The nanobody covers one side of a helix and the strand beside it on DNA mismatch repair protein MutS, a bacterial protein of which this chain may be one domain. The helix presents acidic and polar side chains with a few nonpolar ones between them; the strand offers nonpolar side chains and an exposed backbone.

Everything here is computed: a structure prediction model's score for the interface, not a laboratory test, decides how each variant ranks. Whether any of these designs binds is unknown.

Target sequence: MNDRDFEPANPPEEEESLSEPIELPLEDVLDLHAFSPKEVRDLVEDYLQQAYEAGFTQVRIIHGKGKGVQRAMVHAVLAKSPYVRAVETAPVDWGGWGATVVYLKGRGEEK

Starting nanobody: QVQLVESGGGLVQPGRSLRLSCAASGYDVDSYLHAWYRQAPGKQRELVASIGKSRIAFYADSVKGRFTISRDNGKNTVYLQMNSLKPEDTAVYYCNVGVGGYWGQGTQVTVSS

Nanobody residues are numbered sequentially along this chain, not by an antibody scheme.

In the starting pose, CDR2 does most of the work. Its K53 forms salt bridges with the target's D42 and E45, S54 hydrogen-bonds to D46, and I56 sits among I22, L24, F35 and L43. The backbone of A57 pairs with I22 and L24, while F58 reaches L24, L26 and the helix. From CDR1, L33 rests on D46, Q49 and Q50. CDR3 adds little beyond a backbone hydrogen bond from G98 to Q49.

Each variant below is built on the parent, meaning the best design so far.

## Variant 1: S54E and G98P

With S54E in CDR2 and G98P in CDR3, the variant ranks lower, and the parent stays. In the parent, S54 touches D42 and hydrogen-bonds to D46, while G98 uses its backbone to reach Q49. The model gives no reliable pose for the replacements. A likely reason is charge: E54 would place a negative side chain beside two acidic residues.

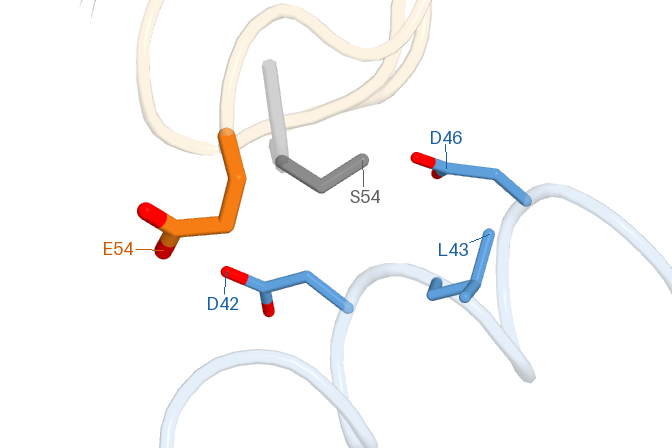
S54E laid onto the parent's pose near the target's D42, L43 and D46, with the old side chain gray, the new one orange and the target's residues blue. Here and below, any dashes link polar atoms that lie close in one sampled model; the text follows the consensus of the predictions, so the two can differ.

## Variant 2: S54R and I56L

This pair of CDR2 edits, S54R and I56L, ranks higher, and both are carried forward. R54 now forms a salt bridge with D42 and also touches L43. L56 keeps I22 and L43 but gives up L24 and F35. The pose shifts as well, with K53 gaining a salt bridge to D46 while L47 and S50 let go of Q50. Arginine's positive charge probably suits this acidic stretch, though the two edits are not separated.

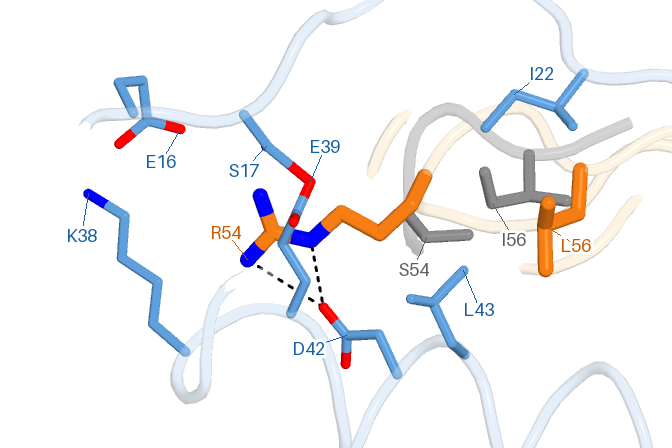
S54R and I56L beside the target's I22, D42 and L43.

## Variant 3: G52Y, R55K and L56V

Three CDR2 edits, G52Y, R55K and L56V, together rank far lower, so the parent is kept. There, G52 only grazes D46, R55 rests on P21 and pairs its backbone with I22, and L56 sits against I22 and L43. None of the new residues has a dependable pose. Valine is shorter than leucine and may fill the space by I22 and L43 less well, but any of the three edits could be responsible.

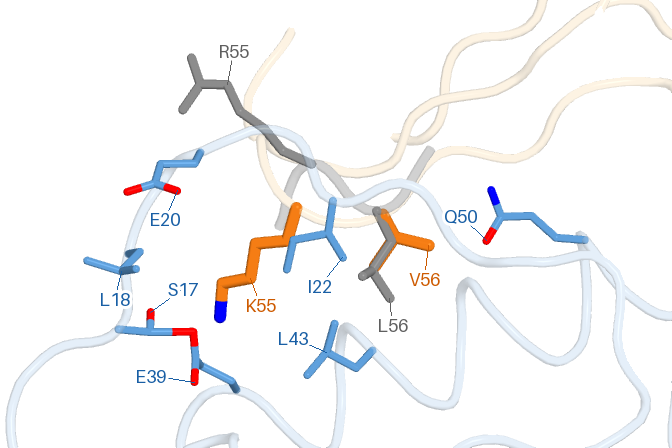
R55K and L56V laid onto the parent's pose near the target's I22, E39 and L43.

## Variant 4: L33Y, G52A and R55K

L33Y in CDR1 joins G52A and R55K in CDR2, and predicted binding is much weaker. The parent is unchanged. Its L33 lies on D46, Q49 and Q50, and its G52 passes close to D46 with no side chain at all. The modelled contacts of the new residues can't be trusted. Even alanine's small methyl group may crowd position 52, although L33Y and R55K remain equally open suspects.

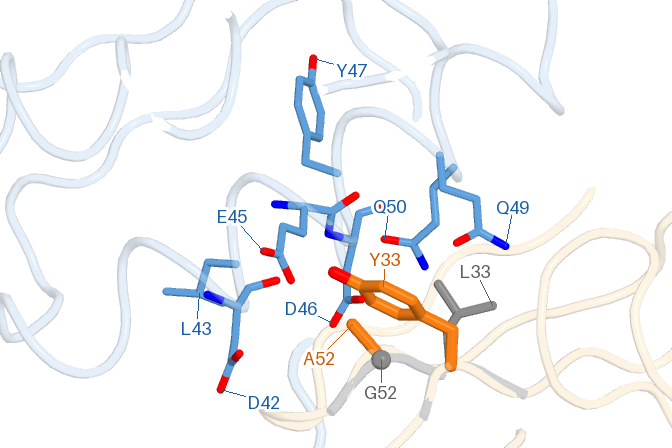
L33Y and G52A near the target's D46, Q49 and Q50.

## Variant 5: R54K, R55K and Y59G

R54K, R55K and Y59G, all in CDR2, make the modelled interface deteriorate badly, and none is kept. In the parent, R54 bridges to D42, R55 rests on P21, and Y59 lies against E23. The variant's own pose is unreliable. Both lysines preserve the positive charge, so losing the whole Y59 side chain is a plausible cause, but the set can't prove it.

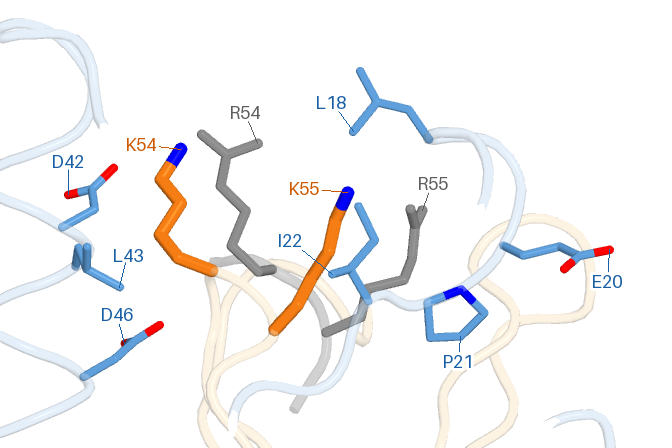
R54K and R55K near the target's P21, I22, D42 and D46.

## Variant 6: K53N, R54N and Y59M

Predicted affinity decreases sharply with K53N, R54N and Y59M, another CDR2 set, and the parent stands. Here K53 forms salt bridges with E45 and D46, R54 forms one with D42, and Y59 covers part of E23. No trustworthy pose shows what the new side chains do. Asparagine is neutral, so the first two edits remove positive charge facing acidic residues, which probably hurts. Y59M may contribute too.

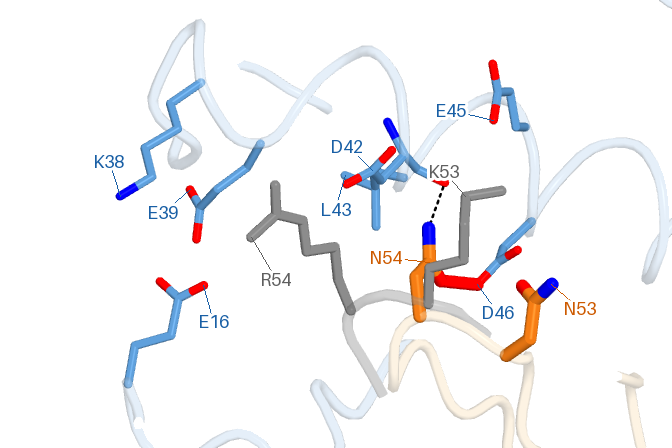
K53N and R54N facing the target's D42, E45 and D46.

## Variant 7: L33F and F58L

L33F in CDR1 and F58L in CDR2 are computed to be strongly favorable together, and both enter the parent. F33 still covers Q49 and Q50 but exchanges D46 for E53. L58 keeps L26 and Q50, giving up A54 for L24. As the pose shifts, L47 picks up L26 and A54, while K53 loses its salt bridges. The larger aromatic ring at 33 may cover the helix better; the gain can't be divided between the edits.

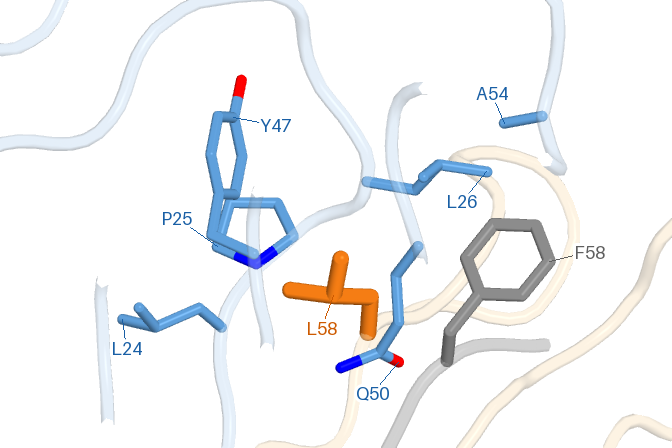
F58L beside the target's L24, L26, Q50 and A54.

## Variant 8: G52Y, R55Y and Y59I

The CDR2 edits G52Y, R55Y and Y59I rank far lower, leaving the parent in place. Y52 does gain contact with D42 and D46, and Y55 keeps its backbone pairing with I22 but loses a backbone hydrogen bond to D46. I59 still touches E23, though it cannot make the side-chain hydrogen bond that tyrosine made there. R54 also drops away from D42. More contact at position 52 plainly doesn't rescue the set, and these changes don't settle which edit costs most.

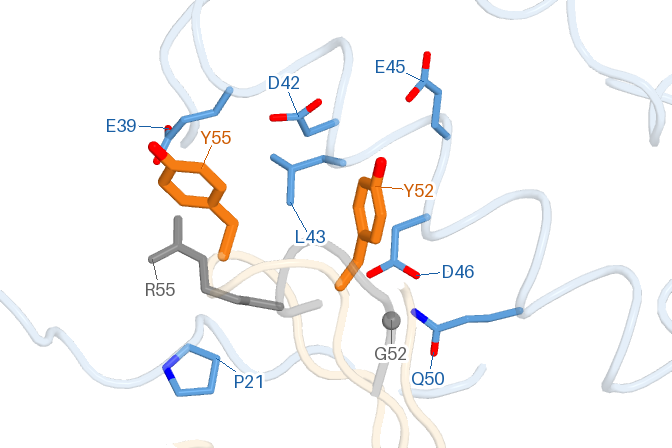
G52Y and R55Y near the target's P21, D42 and D46.

## Variant 9: F33P, S50R and L56K

F33P in CDR1, with S50R and L56K in CDR2, is computed to be very unfavorable, and the parent remains. Its F33 covers Q49, Q50 and E53, S50 hydrogen-bonds to Q50, and L56 sits among I22, L24 and L43. The replacements have no settled pose. Lysine's charge is probably a poor match for that nonpolar group, but the other two edits may matter as much.

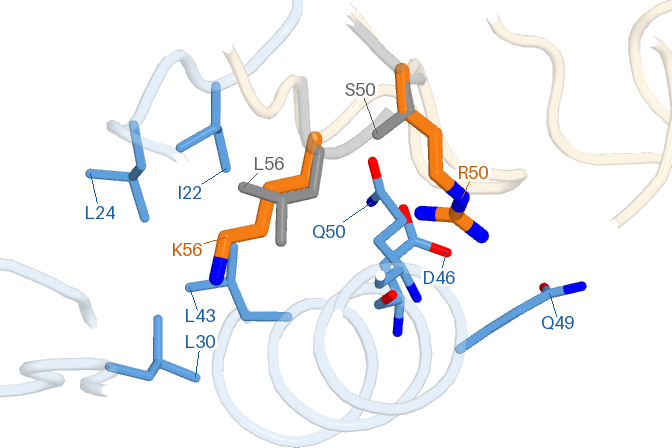
S50R and L56K laid onto the parent's pose near the target's I22, L24, L43 and Q50.

## Variant 10: R55G, A57I and V99G

R55G and A57I in CDR2, with V99G in CDR3, rank higher, and all three are carried forward. G55 keeps both of the backbone hydrogen bonds R55 made, to I22 and D46. I57 retains its backbone pairing with I22 and L24 and adds side-chain contact with E23. Residue 99 makes only slight contact before and after. R55 was reaching the target through its backbone, so its side chain was probably expendable. Elsewhere, R54 gains backbone pairing with L18, while Y59 loses its hydrogen bond to E23.

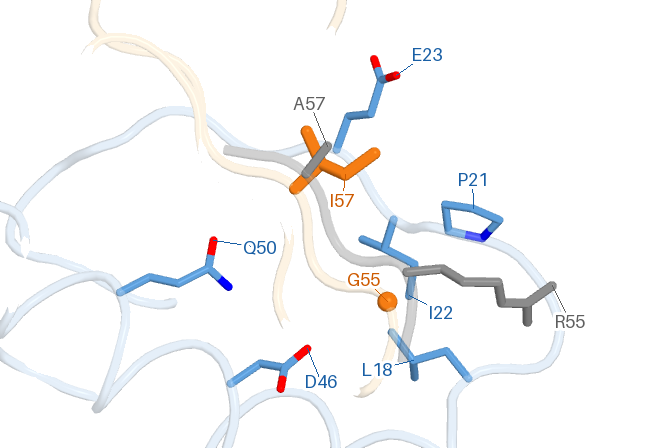
R55G and A57I near the target's I22, E23 and D46, with the old binder laid onto the new pose.

## Variant 11: K53S and R54S

K53S and R54S, neighbors in CDR2, cause a large drop in predicted affinity, and the parent is retained. Its R54 now forms salt bridges with D42 and E45, and its side chain also hydrogen-bonds to the backbone of E16. S54 holds no lasting contact, and S53 turns up at E88 instead as the pose shifts. Serine is short and uncharged, so it probably cannot replace arginine here; K53 touches the target only lightly in this parent.

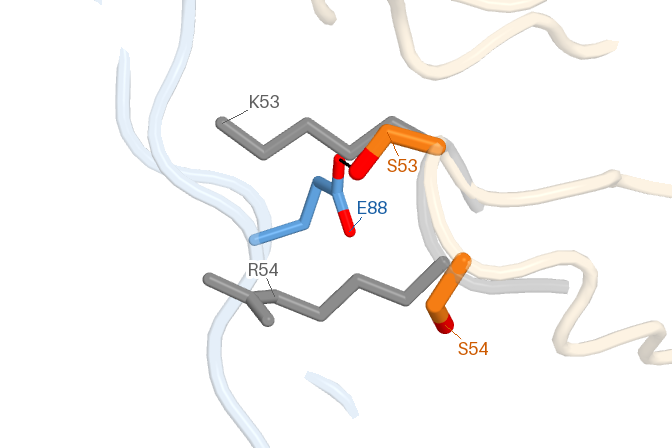
K53S and R54S near the target's E88, with the old binder laid onto the new pose.

## Variant 12: G52H and L56T

With G52H and L56T in CDR2, the variant ranks far lower, and neither edit is adopted. The parent's L56 fits among I22, L24, L43 and Y47 while its backbone hydrogen-bonds to D46 and Q50. G52 merely skims the helix. The variant has no dependable pose. Threonine is smaller and more polar than leucine, which probably suits these nonpolar neighbors poorly, though histidine at 52 could also be to blame.

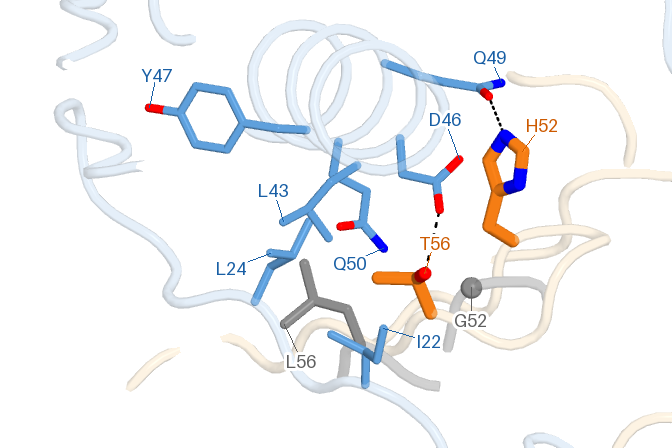
G52H and L56T near the target's I22, L24, L43 and D46.

## Variant 13: Y32F and L58A

Y32F in CDR1 and L58A in CDR2 weaken predicted binding greatly, so the parent carries on. F32 loses the lasting contact that Y32 had with F6. A58 still touches L26 but no longer reaches L24 or Q50, as expected of a much smaller side chain. Nearby, the backbone of Y59 loses its pairing with L24 and L26. The edits are confounded, but both sites lose contact.

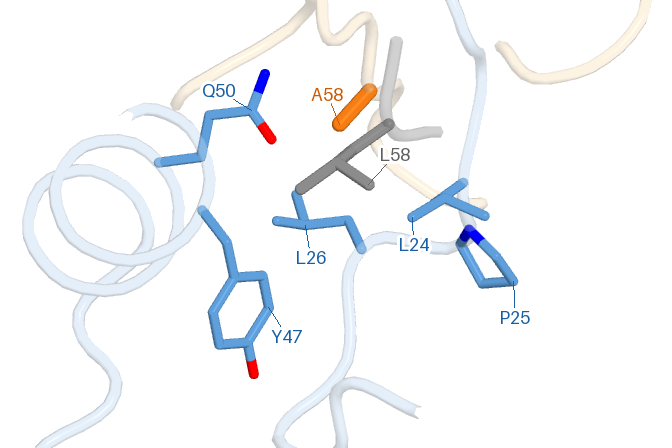
L58A near the target's L24, L26 and Q50.

## Variant 14: R54H and L56K

The modelled interface deteriorates severely with the CDR2 edits R54H and L56K, and the parent holds. R54 had been engaging D42, E45 and the backbone of E16, and L56 the nonpolar cluster around I22 and L43. Neither new residue is placed reliably. Together they weaken positive charge beside the acids and add it beside nonpolar side chains, a likely mismatch on both counts.

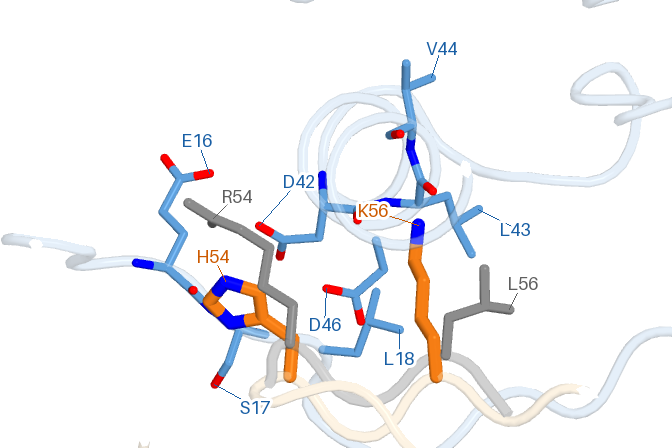
R54H and L56K laid onto the parent's pose near the target's E16, D42, L43 and D46.

## Variant 15: F33M and R54Q

F33M in CDR1 and R54Q in CDR2 leave the ranking about the same, and the parent is not replaced. M33 covers the same Q49, Q50 and E53. Q54 loses the salt bridges and the contact with E45, yet still touches D42 and D46 and keeps its backbone hydrogen bonds to L18 and D46. Glutamine's length may let it hold on without charge. A benefit from one edit could also be hiding a cost from the other.

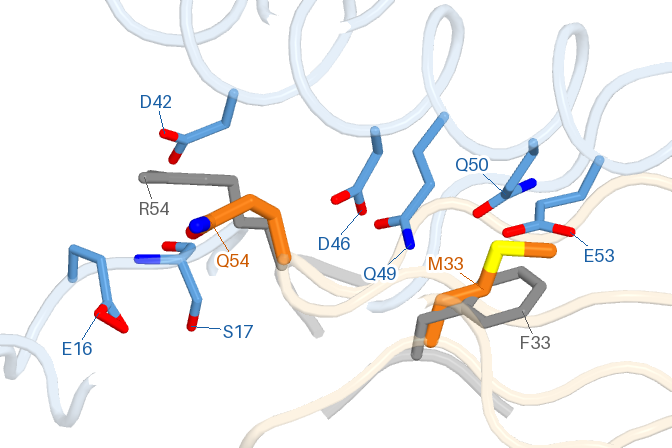
F33M and R54Q near the target's D42, D46, Q49 and E53.

## Variant 16: Y32L, G52R and Y59L

Y32L in CDR1, with G52R and Y59L in CDR2, ranks far lower, and the parent stays. There, Y32 rests on F6 and Y59 on E23, with the backbone of Y59 also pairing with L24 and L26. The new pose is not dependable. R52 would bring positive charge close to D46 without any visible benefit, so bulk at 52 may matter more than charge, but both tyrosines are lost too.

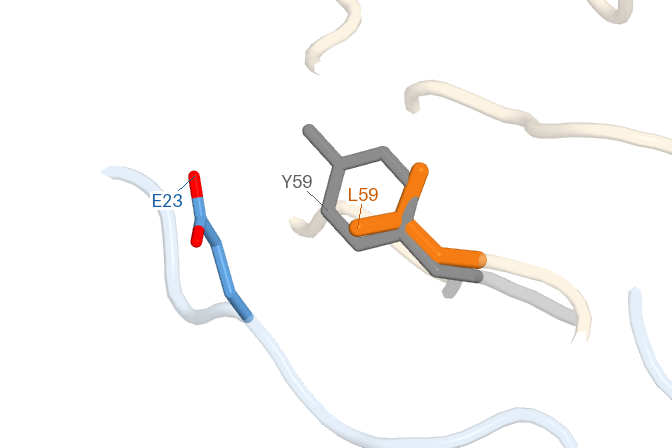
Y59L laid onto the parent's pose near the target's E23.

## Variant 17: F33H and G99I

F33H in CDR1 and G99I in CDR3 produce essentially no change in predicted binding, so the parent is kept. H33 still covers Q49 and E53 but leaves Q50. I99 has no lasting contact, where G99 had only brushed R4 and E53. The partly polar histidine ring probably sits acceptably beside these polar helix residues.

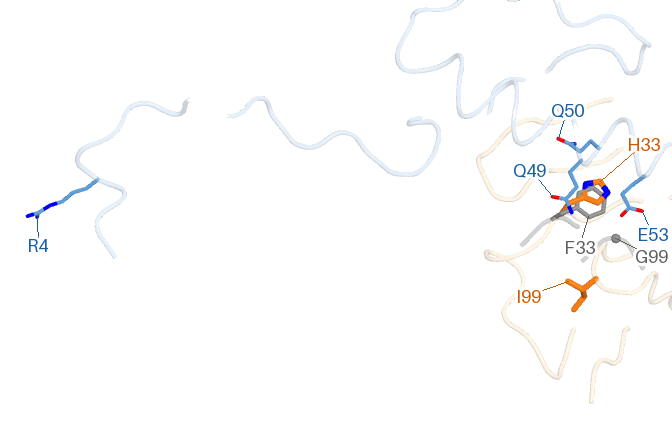
F33H and G99I near the target's R4, Q49, Q50 and E53.

## Variant 18: G55L and L58M

The CDR2 edits G55L and L58M are computed to be highly unfavorable, and the parent is unchanged. L55 keeps both backbone hydrogen bonds and even gains contact with P21. M58 holds L26 and Q50 but exchanges L24 for Y47, and the backbone of Y59 no longer pairs with L24. These modest changes don't explain so large a drop.

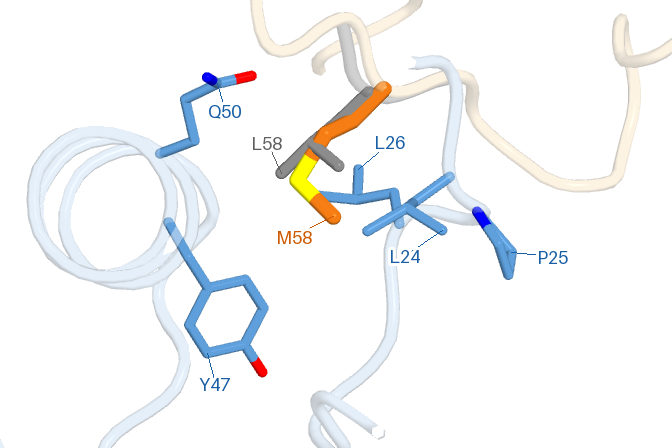
L58M near the target's L24, L26, Y47 and Q50.

## Variant 19: G52L and R54T

G52L and R54T, both in CDR2, lower predicted affinity by a large margin, and the parent remains. It has G52 skimming D46 and Q50, and R54 bridging to D42 and E45. The replacements lack a credible pose. Threonine is short and uncharged, so it probably cannot make arginine's contacts, while leucine adds bulk at 52.

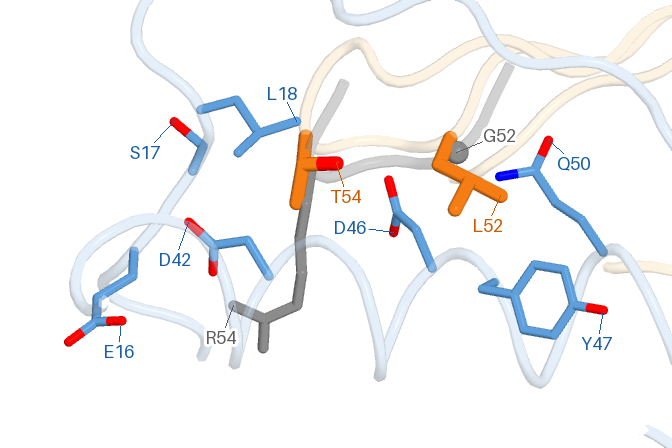
G52L and R54T laid onto the parent's pose near the target's E16, D42, D46 and Q50.

## The best design

The overall best is the design from variant 10, which ranks far above the start. It carries L33F, S54R, R55G, I56L, A57I, F58L and V99G.

Final nanobody: QVQLVESGGGLVQPGRSLRLSCAASGYDVDSYFHAWYRQAPGKQRELVASIGKRGLILYADSVKGRFTISRDNGKNTVYLQMNSLKPEDTAVYYCNVGGGGYWGQGTQVTVSS

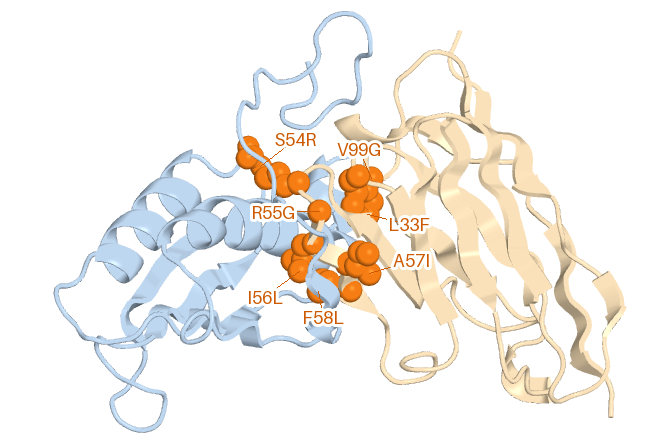
The whole final complex, with the target pale blue, the binder pale orange and the side chains that differ from the start shown as orange spheres.

## What this target wants from a binder

The predictions favor a CDR2 that lies along the strand and reaches the acidic helix. Every edit was tried in company, so these lessons describe patterns, not proven single effects.

Position 54 favors a long side chain that can reach D42 and D46. Arginine serves best, glutamine is tolerated alongside F33M, and short or negative replacements all sit in lower-ranked variants. Position 56 favors leucine against I22, L24 and L43; valine, threonine and lysine appear only in variants that fare far worse. Position 58 also favors leucine, against L24 and L26, over alanine or methionine. At 57, isoleucine comes with a gain and adds contact with E23.

Position 33 is more forgiving. Phenylalanine is in the best design, and methionine or histidine holds level in the pairs tried, all against Q49 and E53. Position 55 works through its backbone, and glycine is enough. Position 99 appears to matter little.

The predictions advise against filling G52, since every side chain tried there accompanies a large loss. They also favor keeping Y32 by F6 and Y59 by E23, because no replacement at either site appears in a variant that holds its rank. Finally, they disfavor negative charge facing D42 and D46, and positive charge among the nonpolar residues around L56.